The target was the bacterial type II toxin-antitoxin system mRNA interferase toxin, RelE/StbE family.

Target sequence: MTDFRIFETDQFQEDLKQIARSGMPKILHKLSEYVYPQLRSNPATGANIKRLKGQYSDLWRYRIGAWRFFYRIDEKSRVVSMVTAVHRSSPY

Starting minibinder: MSLRDVSPETRRKFRKAFAGLYASGNGALSAINFSPLSDDEEDKFLAVLGPDATRELAAEIEAEQ

This is the structural model for those sequences.
């Protein structure tokens, strides 16, 4: 029954600051209201979730609207580490 | 799946998505441009992305210049 804990890396927090400066922080609300509850409950399964391959095989992607959130899962410690947030059209 | 298993049109879209990553020089996923890809194509792109595909896409970008 134990939920995963969300840990936001320094890089991810920097990405969130850039989103806030973009003037439209609505995705930050969706992150807290929709994305994080799902990741706390089951970070490895869902229609919006894909595990990457090859050199990125420790990473997972959550896709919602125009946004992709990449994260790692530590099953032993039950921590989801948020790595970066990427907009569909953004060069970065 | 491998990069050679996709159609030439899909491969061209992968090159466009990868081009930002190539130009950035640091390998950060934030440099990928997903806008040319449908959701299904994005899933395939992420499933094939690795050292071999990266090298092949980079070589194709350079050859087209």
């Amino acid at each position: 029954m134990t939920d995963f804990r969300i840990f936001e890396t320094d890089q991810f927090q920097e990405d969130l600051k850039q989103i806030a400066r973009s003037g439209m922080p609505k995705i930050l609300h969706k992150l807290s209201e929709y994305v994080y509850p799902q990741l706390r409950s089951n970070p490895a399964t869902g229609a919006n979730i894909k595990r990457l391959k090859g050199q990125y095989s420790d990473l997972w992607r959550y896709r919602i609207g125009a946004w992709r959130f990449f994260y790692r899962i530590d099953e032993k410690s039950r921590v989801v580490s948020m790595v970066t947030a990427v907009h569909r059209s953004s060069p970065y | 799946m491998s990069l050679r298993d996709v159609s030439p049109e899909t491969r061209r879209k992968f090159r466009k998505a990868f081009a930002g990553l190539y130009a950035s020089g640091n390998g950060a996923l934030s440099a990928i441009n997903f806008s040319p890809l449908s959701d299904d194509e994005e899933d395939k792109f992420l499933a094939v992305l690795g050292p071999d595909a990266t090298r092949e896409l980079a070589a194709e970008i350079e050859a087209e210049q």

Every structure and binding outcome here was computed rather than measured.

With Gly27 to Val and Ser38 to Tyr, the binder's hold on the target would probably be severely compromised. The backbone of loop residue Gly27 had hydrogen bonded to target Tyr56, while Ser38 had no consistent partner. The variant could not be placed reliably on the target. Valine may have resisted a loop shape that glycine allowed, though the changes were not tested separately.

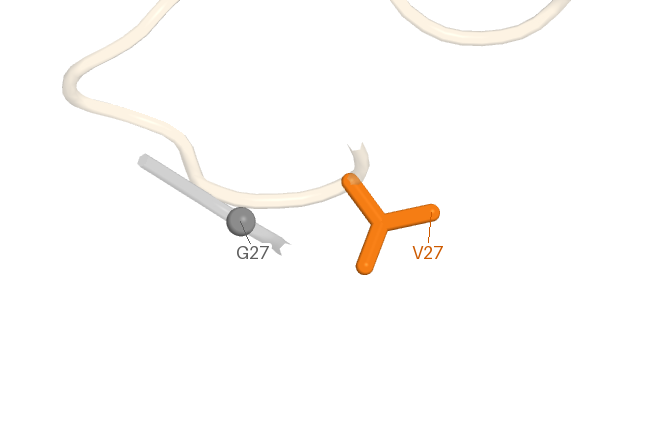
Gly27 to Val, overlaid on the earlier pose, with the old side chain gray and the new one orange; target residues, blue elsewhere, are too distant to appear. Here and below, any dashes link polar atoms that lie close in one sampled model; only those that persist from model to model count as bonds in the text.

Here's what Pro51 to Phe and Ala53 to Arg did to the binder: they left predicted affinity about unchanged. In the third helix, Phe51 traded a faint touch on target Gln55 for packing against target Lys53 and Gly54, while position 53 stayed unengaged. The starting design remained the running best.

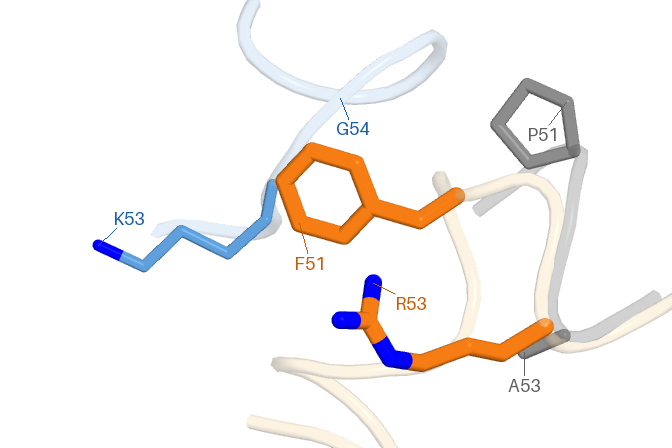
Pro51 to Phe and Ala53 to Arg, with the old binder overlaid on the new pose, beside target Lys53 and Gly54.

Judged against the running best, Ser30 to Trp and Gly50 to Tyr diminished predicted binding. Both loop residues had only grazed the target, Ser30 around its Thr84 and Val86, and Gly50 at its Gln55. No dependable bound arrangement emerged, perhaps because these loops could not accommodate large rings.

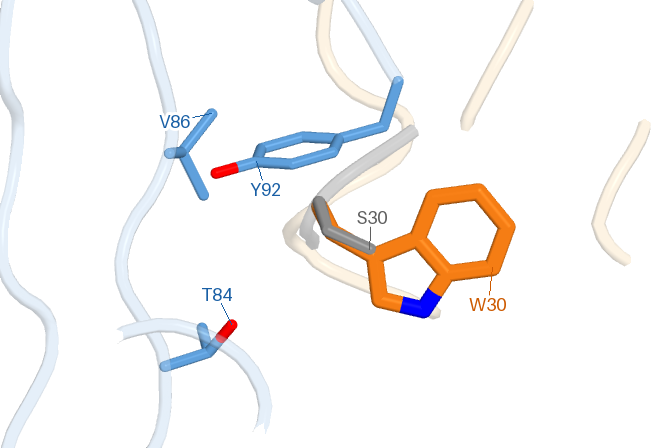
Ser30 to Trp, with target Thr84, Val86 and Tyr92.

The binder with Phe34 to Tyr, Asp43 to Glu and Ala47 to Leu was expected to bind far less avidly than the running best. Loop residue Phe34 had rested against target Val86 and Arg88. In the second helix, Asp43 had formed salt bridges to target Arg61 and Arg63, and Ala47 had brushed target Lys50 and Lys53. Each change added bulk, possibly crowding the interface, but the variant's placement was too uncertain to tell.

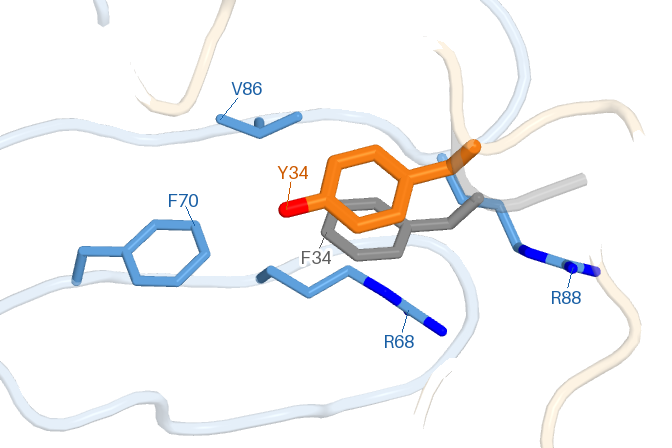
Phe34 to Tyr, with target Arg68, Phe70, Val86 and Arg88.

If Leu29 to Met, Phe34 to Ser and Glu42 to Arg were made, binding would probably be greatly weakened. Binder Leu29 had lain against target Tyr56 and Phe70, and Glu42, in the second helix, had paired with target Arg61, Arg63 and Arg68. Putting a positive charge among those arginines while removing the binder's Phe34 ring could explain why no convincing complex emerged.

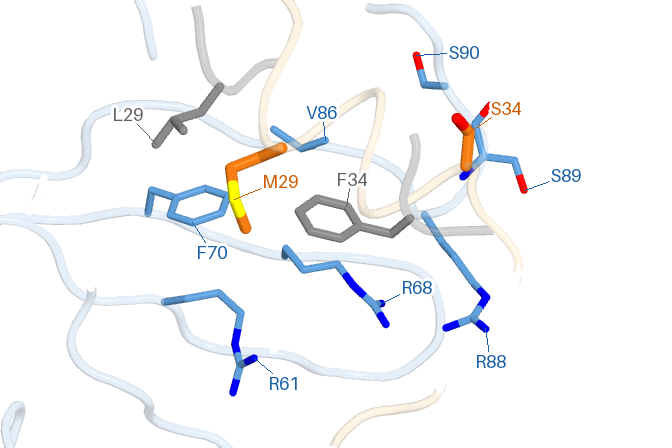
Leu29 to Met and Phe34 to Ser, overlaid on the earlier pose, with target residues including Phe70, Val86 and Arg88.

Here's what Leu29 to Ile and Asp39 to Asn did: they raised predicted affinity. Binder Ile29 kept target Tyr56 and Phe70 as partners and also reached Leu52 and Leu59, suggesting that its branching suited this hydrophobic patch. In the second helix, Asn39 gave up salt bridges to target Arg63 and Arg68, but still leaned on the former and hydrogen bonded to the latter. Binder Ser35 lost its packing against target Ser89. Neither change could be credited alone, and both were carried forward.

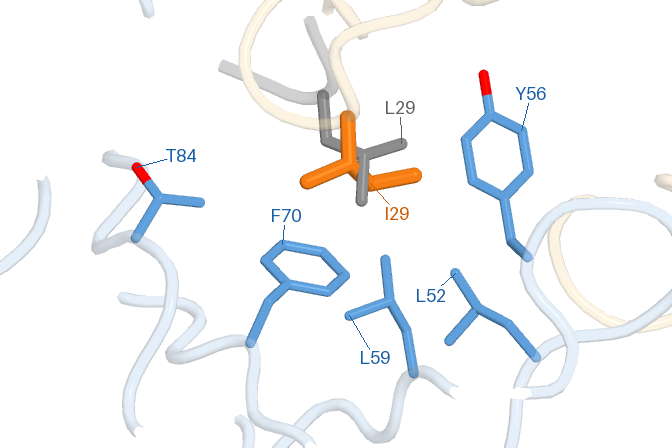
Leu29 to Ile, with target Leu52, Tyr56, Leu59, Phe70 and Thr84.

Against this new running best, Phe34 to Gln and Leu37 to Phe sharply diminished modelled binding. Binder Phe34 had nestled against target Phe70, Val86 and Arg88, and the backbone of loop residue Leu37 had hydrogen bonded to that arginine. The variant had no trustworthy fit, and polar glutamine was plausibly a poor substitute for the ring.

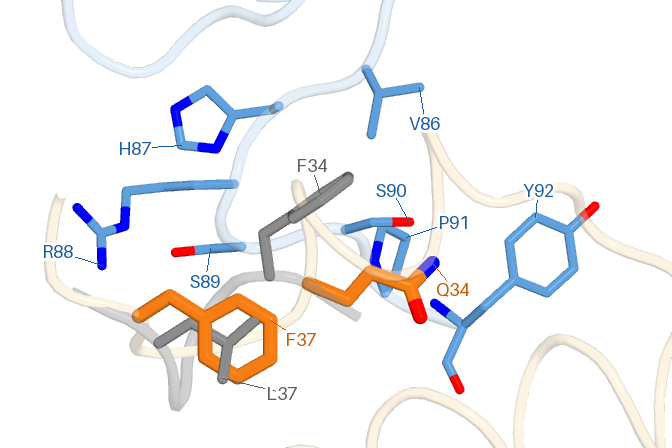
Phe34 to Gln and Leu37 to Phe, overlaid on the earlier pose, with target Val86 through Tyr92.

The binder with Asn39 to Gln and Leu46 to Asp was predicted to bind much less avidly than the running best. Leu46, in the second helix, had covered target Leu52 and Arg61. An acid near arginine can be attractive, but this one probably sacrificed useful hydrophobic contact. The longer Gln39 may also have disturbed the bond to target Arg68, though the complex was too uncertain to show it.

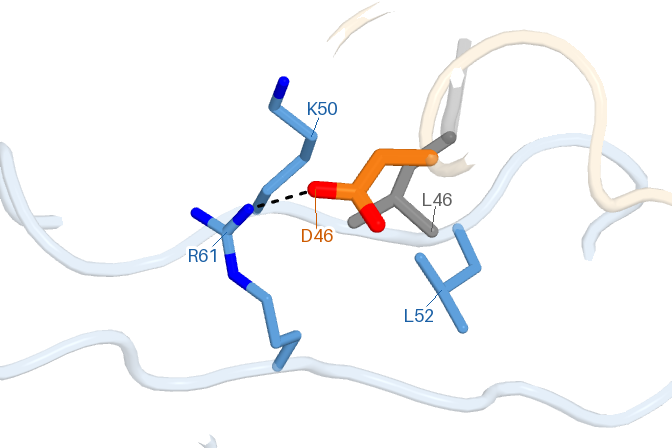
Leu46 to Asp, with target Lys50, Leu52 and Arg61.

If Ile29 to Val, Phe34 to Arg and Leu37 to Ala were made, binding would probably suffer badly. These loop changes shortened the side chain on the target's Leu52 and Leu59 patch and replaced the ring beside target Arg88 with a positive charge. Lost packing and repulsion were plausible causes, with no reliable pose to confirm either.

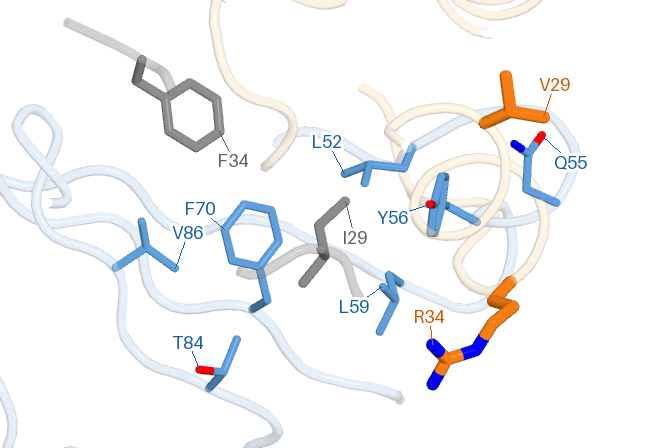
Phe34 to Arg and Ile29 to Val, overlaid on the earlier pose, with target residues including Leu52, Tyr56, Phe70 and Val86.

Here's what Asn33 to Asp, Asn39 to Glu and Glu56 to Asp did: they kept computed affinity roughly level. Binder Glu39 gained a salt bridge to target Arg63 but lost the hydrogen bond to target Arg68, perhaps an even trade. Binder position 33 still only skimmed target Arg88, and binder position 56 had no lasting partner. The changes were not kept.

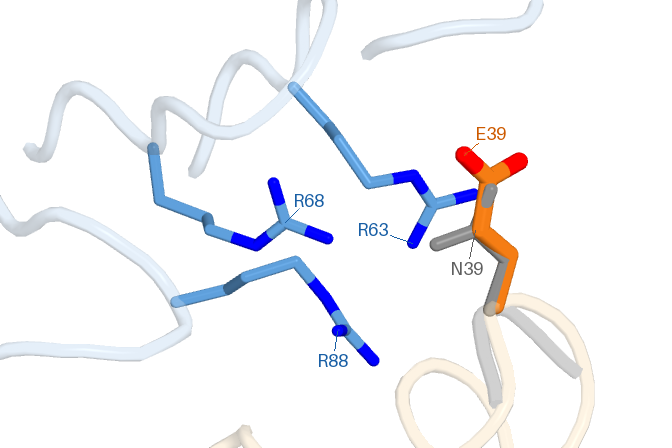
Asn39 to Glu, with target Arg63, Arg68 and Arg88.

Compared with the running best, Asn39 to Tyr and Gly50 to His gave weaker predicted binding. Binder Tyr39 stayed against target Arg63 and gained hydrogen bonds to it and to the backbone of target Gly65, but lost the one to target Arg68. Binder His50 hardly met the target. These contacts did not clearly explain the decline.

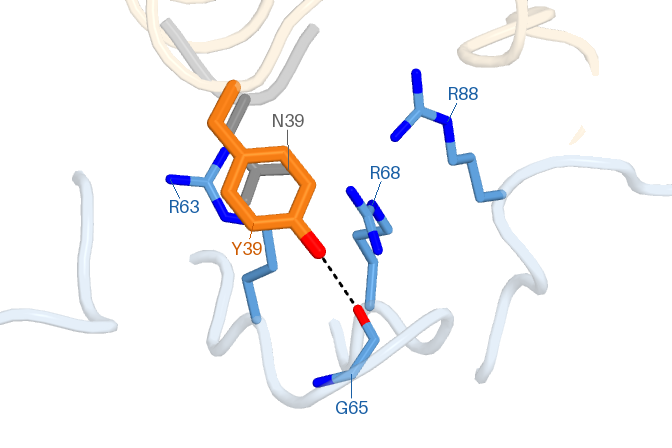
Asn39 to Tyr, with target Arg63, Gly65, Arg68 and Arg88.

The binder with Asn26 to Ser and Ala47 to Asp was expected to bind more avidly than the running best. Where alanine had made only glancing contact, Asp47 formed a salt bridge with target Lys50 and pressed against target Lys53. Binder position 26, in a loop, remained unengaged, and binder Leu46 lost its packing against target Arg61. The new charge pairing seemed the likeliest explanation, though it was not tested alone. Both changes were kept.

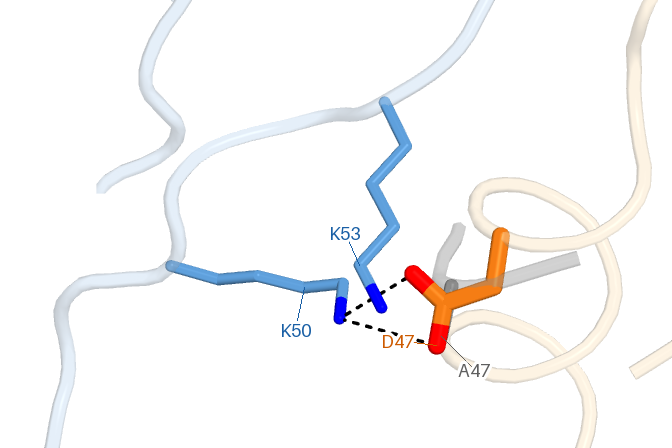
Ala47 to Asp, with target Lys50 and Lys53.

With Ser30 to Trp, Leu49 to Arg and Thr54 to Asn, binding would probably be heavily compromised. Asn54, in the third helix, gained a hydrogen bond to target Gln55, but binder Trp30 and Arg49 made only marginal contact, and binder Ile29 no longer sat against target Leu59. The tryptophan may have shifted its loop, and arginine was possibly unwelcome near target Lys53.

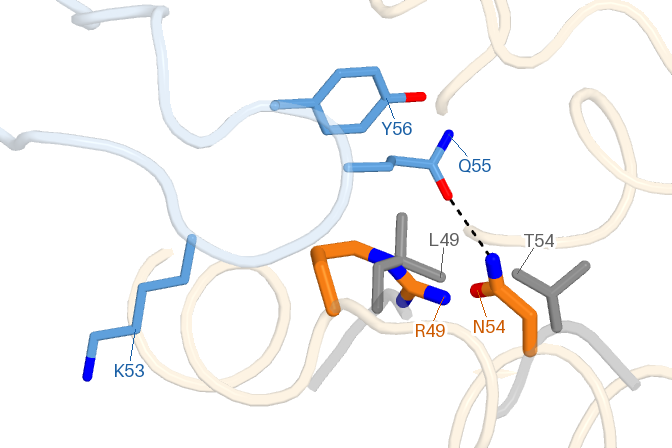
Leu49 to Arg and Thr54 to Asn, with target Lys53, Gln55 and Tyr56.

Here's what Gly20 to Pro, Leu21 to Met and Ser35 to Gly did: they increased modelled affinity. In the first helix, previously unengaged position 20 now settled against target Pro91 and Tyr92, while Met21 only brushed target Tyr56. Binder Gly35 preserved the backbone hydrogen bond with target Arg88, and binder Asn33 gained packing against target Pro91. Better coverage of the target's tail may have helped, and all three changes joined the running best.

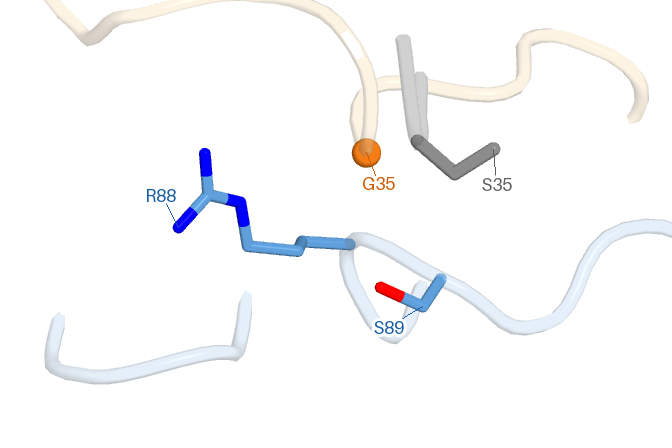
Ser35 to Gly, with target Arg88 and Ser89.

Judged against the running best, Ala31 to Phe, Ile32 to Arg and Asn39 to Gln greatly reduced predicted binding. Binder Ala31 and Ile32 had lightly touched target Pro91, while Asn39 had bonded to target Arg68. The variant's position was unresolved, leaving the cause unclear, although new bulk and charge could have upset the loop carrying Ile29 and Phe34.

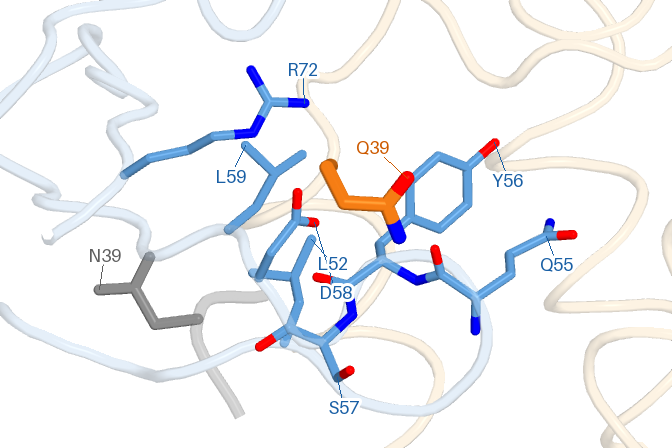
Asn39 to Gln, overlaid on the earlier pose, with target residues including Leu52, Tyr56, Leu59 and Arg72.

The binder with Phe34 to Tyr and Leu46 to Ala was expected to bind far less avidly than the running best. Tyrosine added a hydroxyl to the ring that had met target Phe70 and Val86, and alanine removed most of a side chain that had rested on target Lys50 and Leu52. Either could account for the lack of a credible complex.

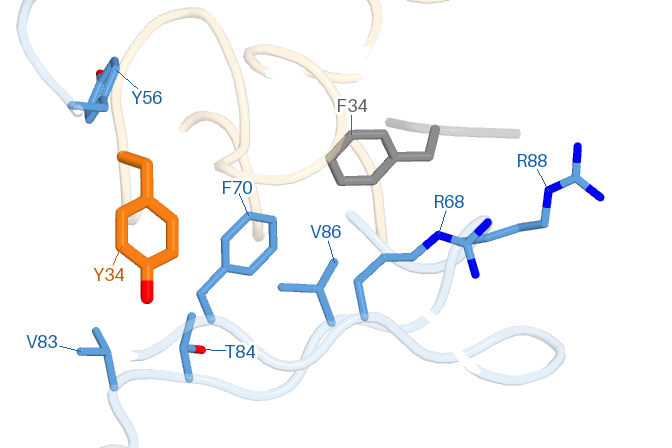
Phe34 to Tyr, overlaid on the earlier pose, with target residues including Phe70, Val86 and Arg88.

The overall best design, predicted to bind far better than the start, carried Gly20 to Pro, Leu21 to Met, Asn26 to Ser, Leu29 to Ile, Ser35 to Gly, Asp39 to Asn and Ala47 to Asp. Its interface was modelled with confidence.

Final sequence: MSLRDVSPETRRKFRKAFAPMYASGSGAISAINFGPLSNDEEDKFLDVLGPDATRELAAEIEAEQ

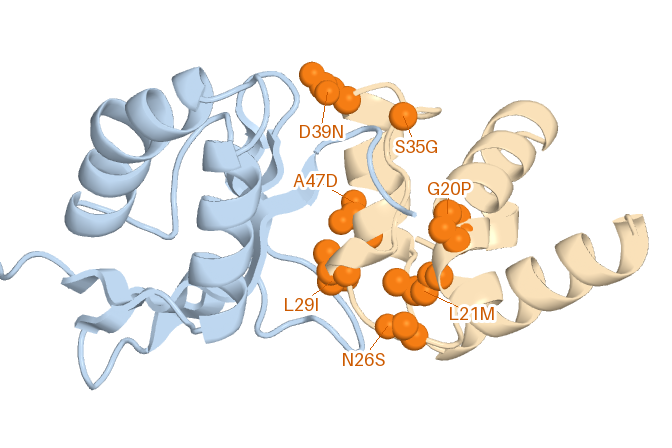
The whole final complex, with the target pale blue, the binder pale orange and side chains that differ from the start as orange spheres.

Against this target, the predictions favored hydrophobic anchors beside an acidic helix. The binder's anchors were Ile29 on target Leu52, Tyr56, Leu59 and Phe70; Phe34 on target Phe70, Val86 and Arg88; and Leu46 on target Lys50 and Leu52. Binder Glu42 and Asp43 met the target's arginine cluster around Arg61 and Arg63, and binder Asp47 paired with target Lys50 and Lys53. Binder position 39 did not appear to need a charge, with asparagine serving well.

The favored design also covered target Pro91 and Tyr92 with its Pro20, Ser24 and Asn33. Its backbone hydrogen bonded from Gly27 to target Tyr56, and from positions 34, 35 and 37 to target Arg88.

Because changes always came in groups, the warnings were inferences too. The most consistent was to keep binder Phe34, since every variant replacing it fared far worse, even with tyrosine. The predictions also disfavored binders that shortened Leu46, put arginine at 32, 42 or 49, or placed bulkier side chains at the small loop positions 27, 30, 31 and 50.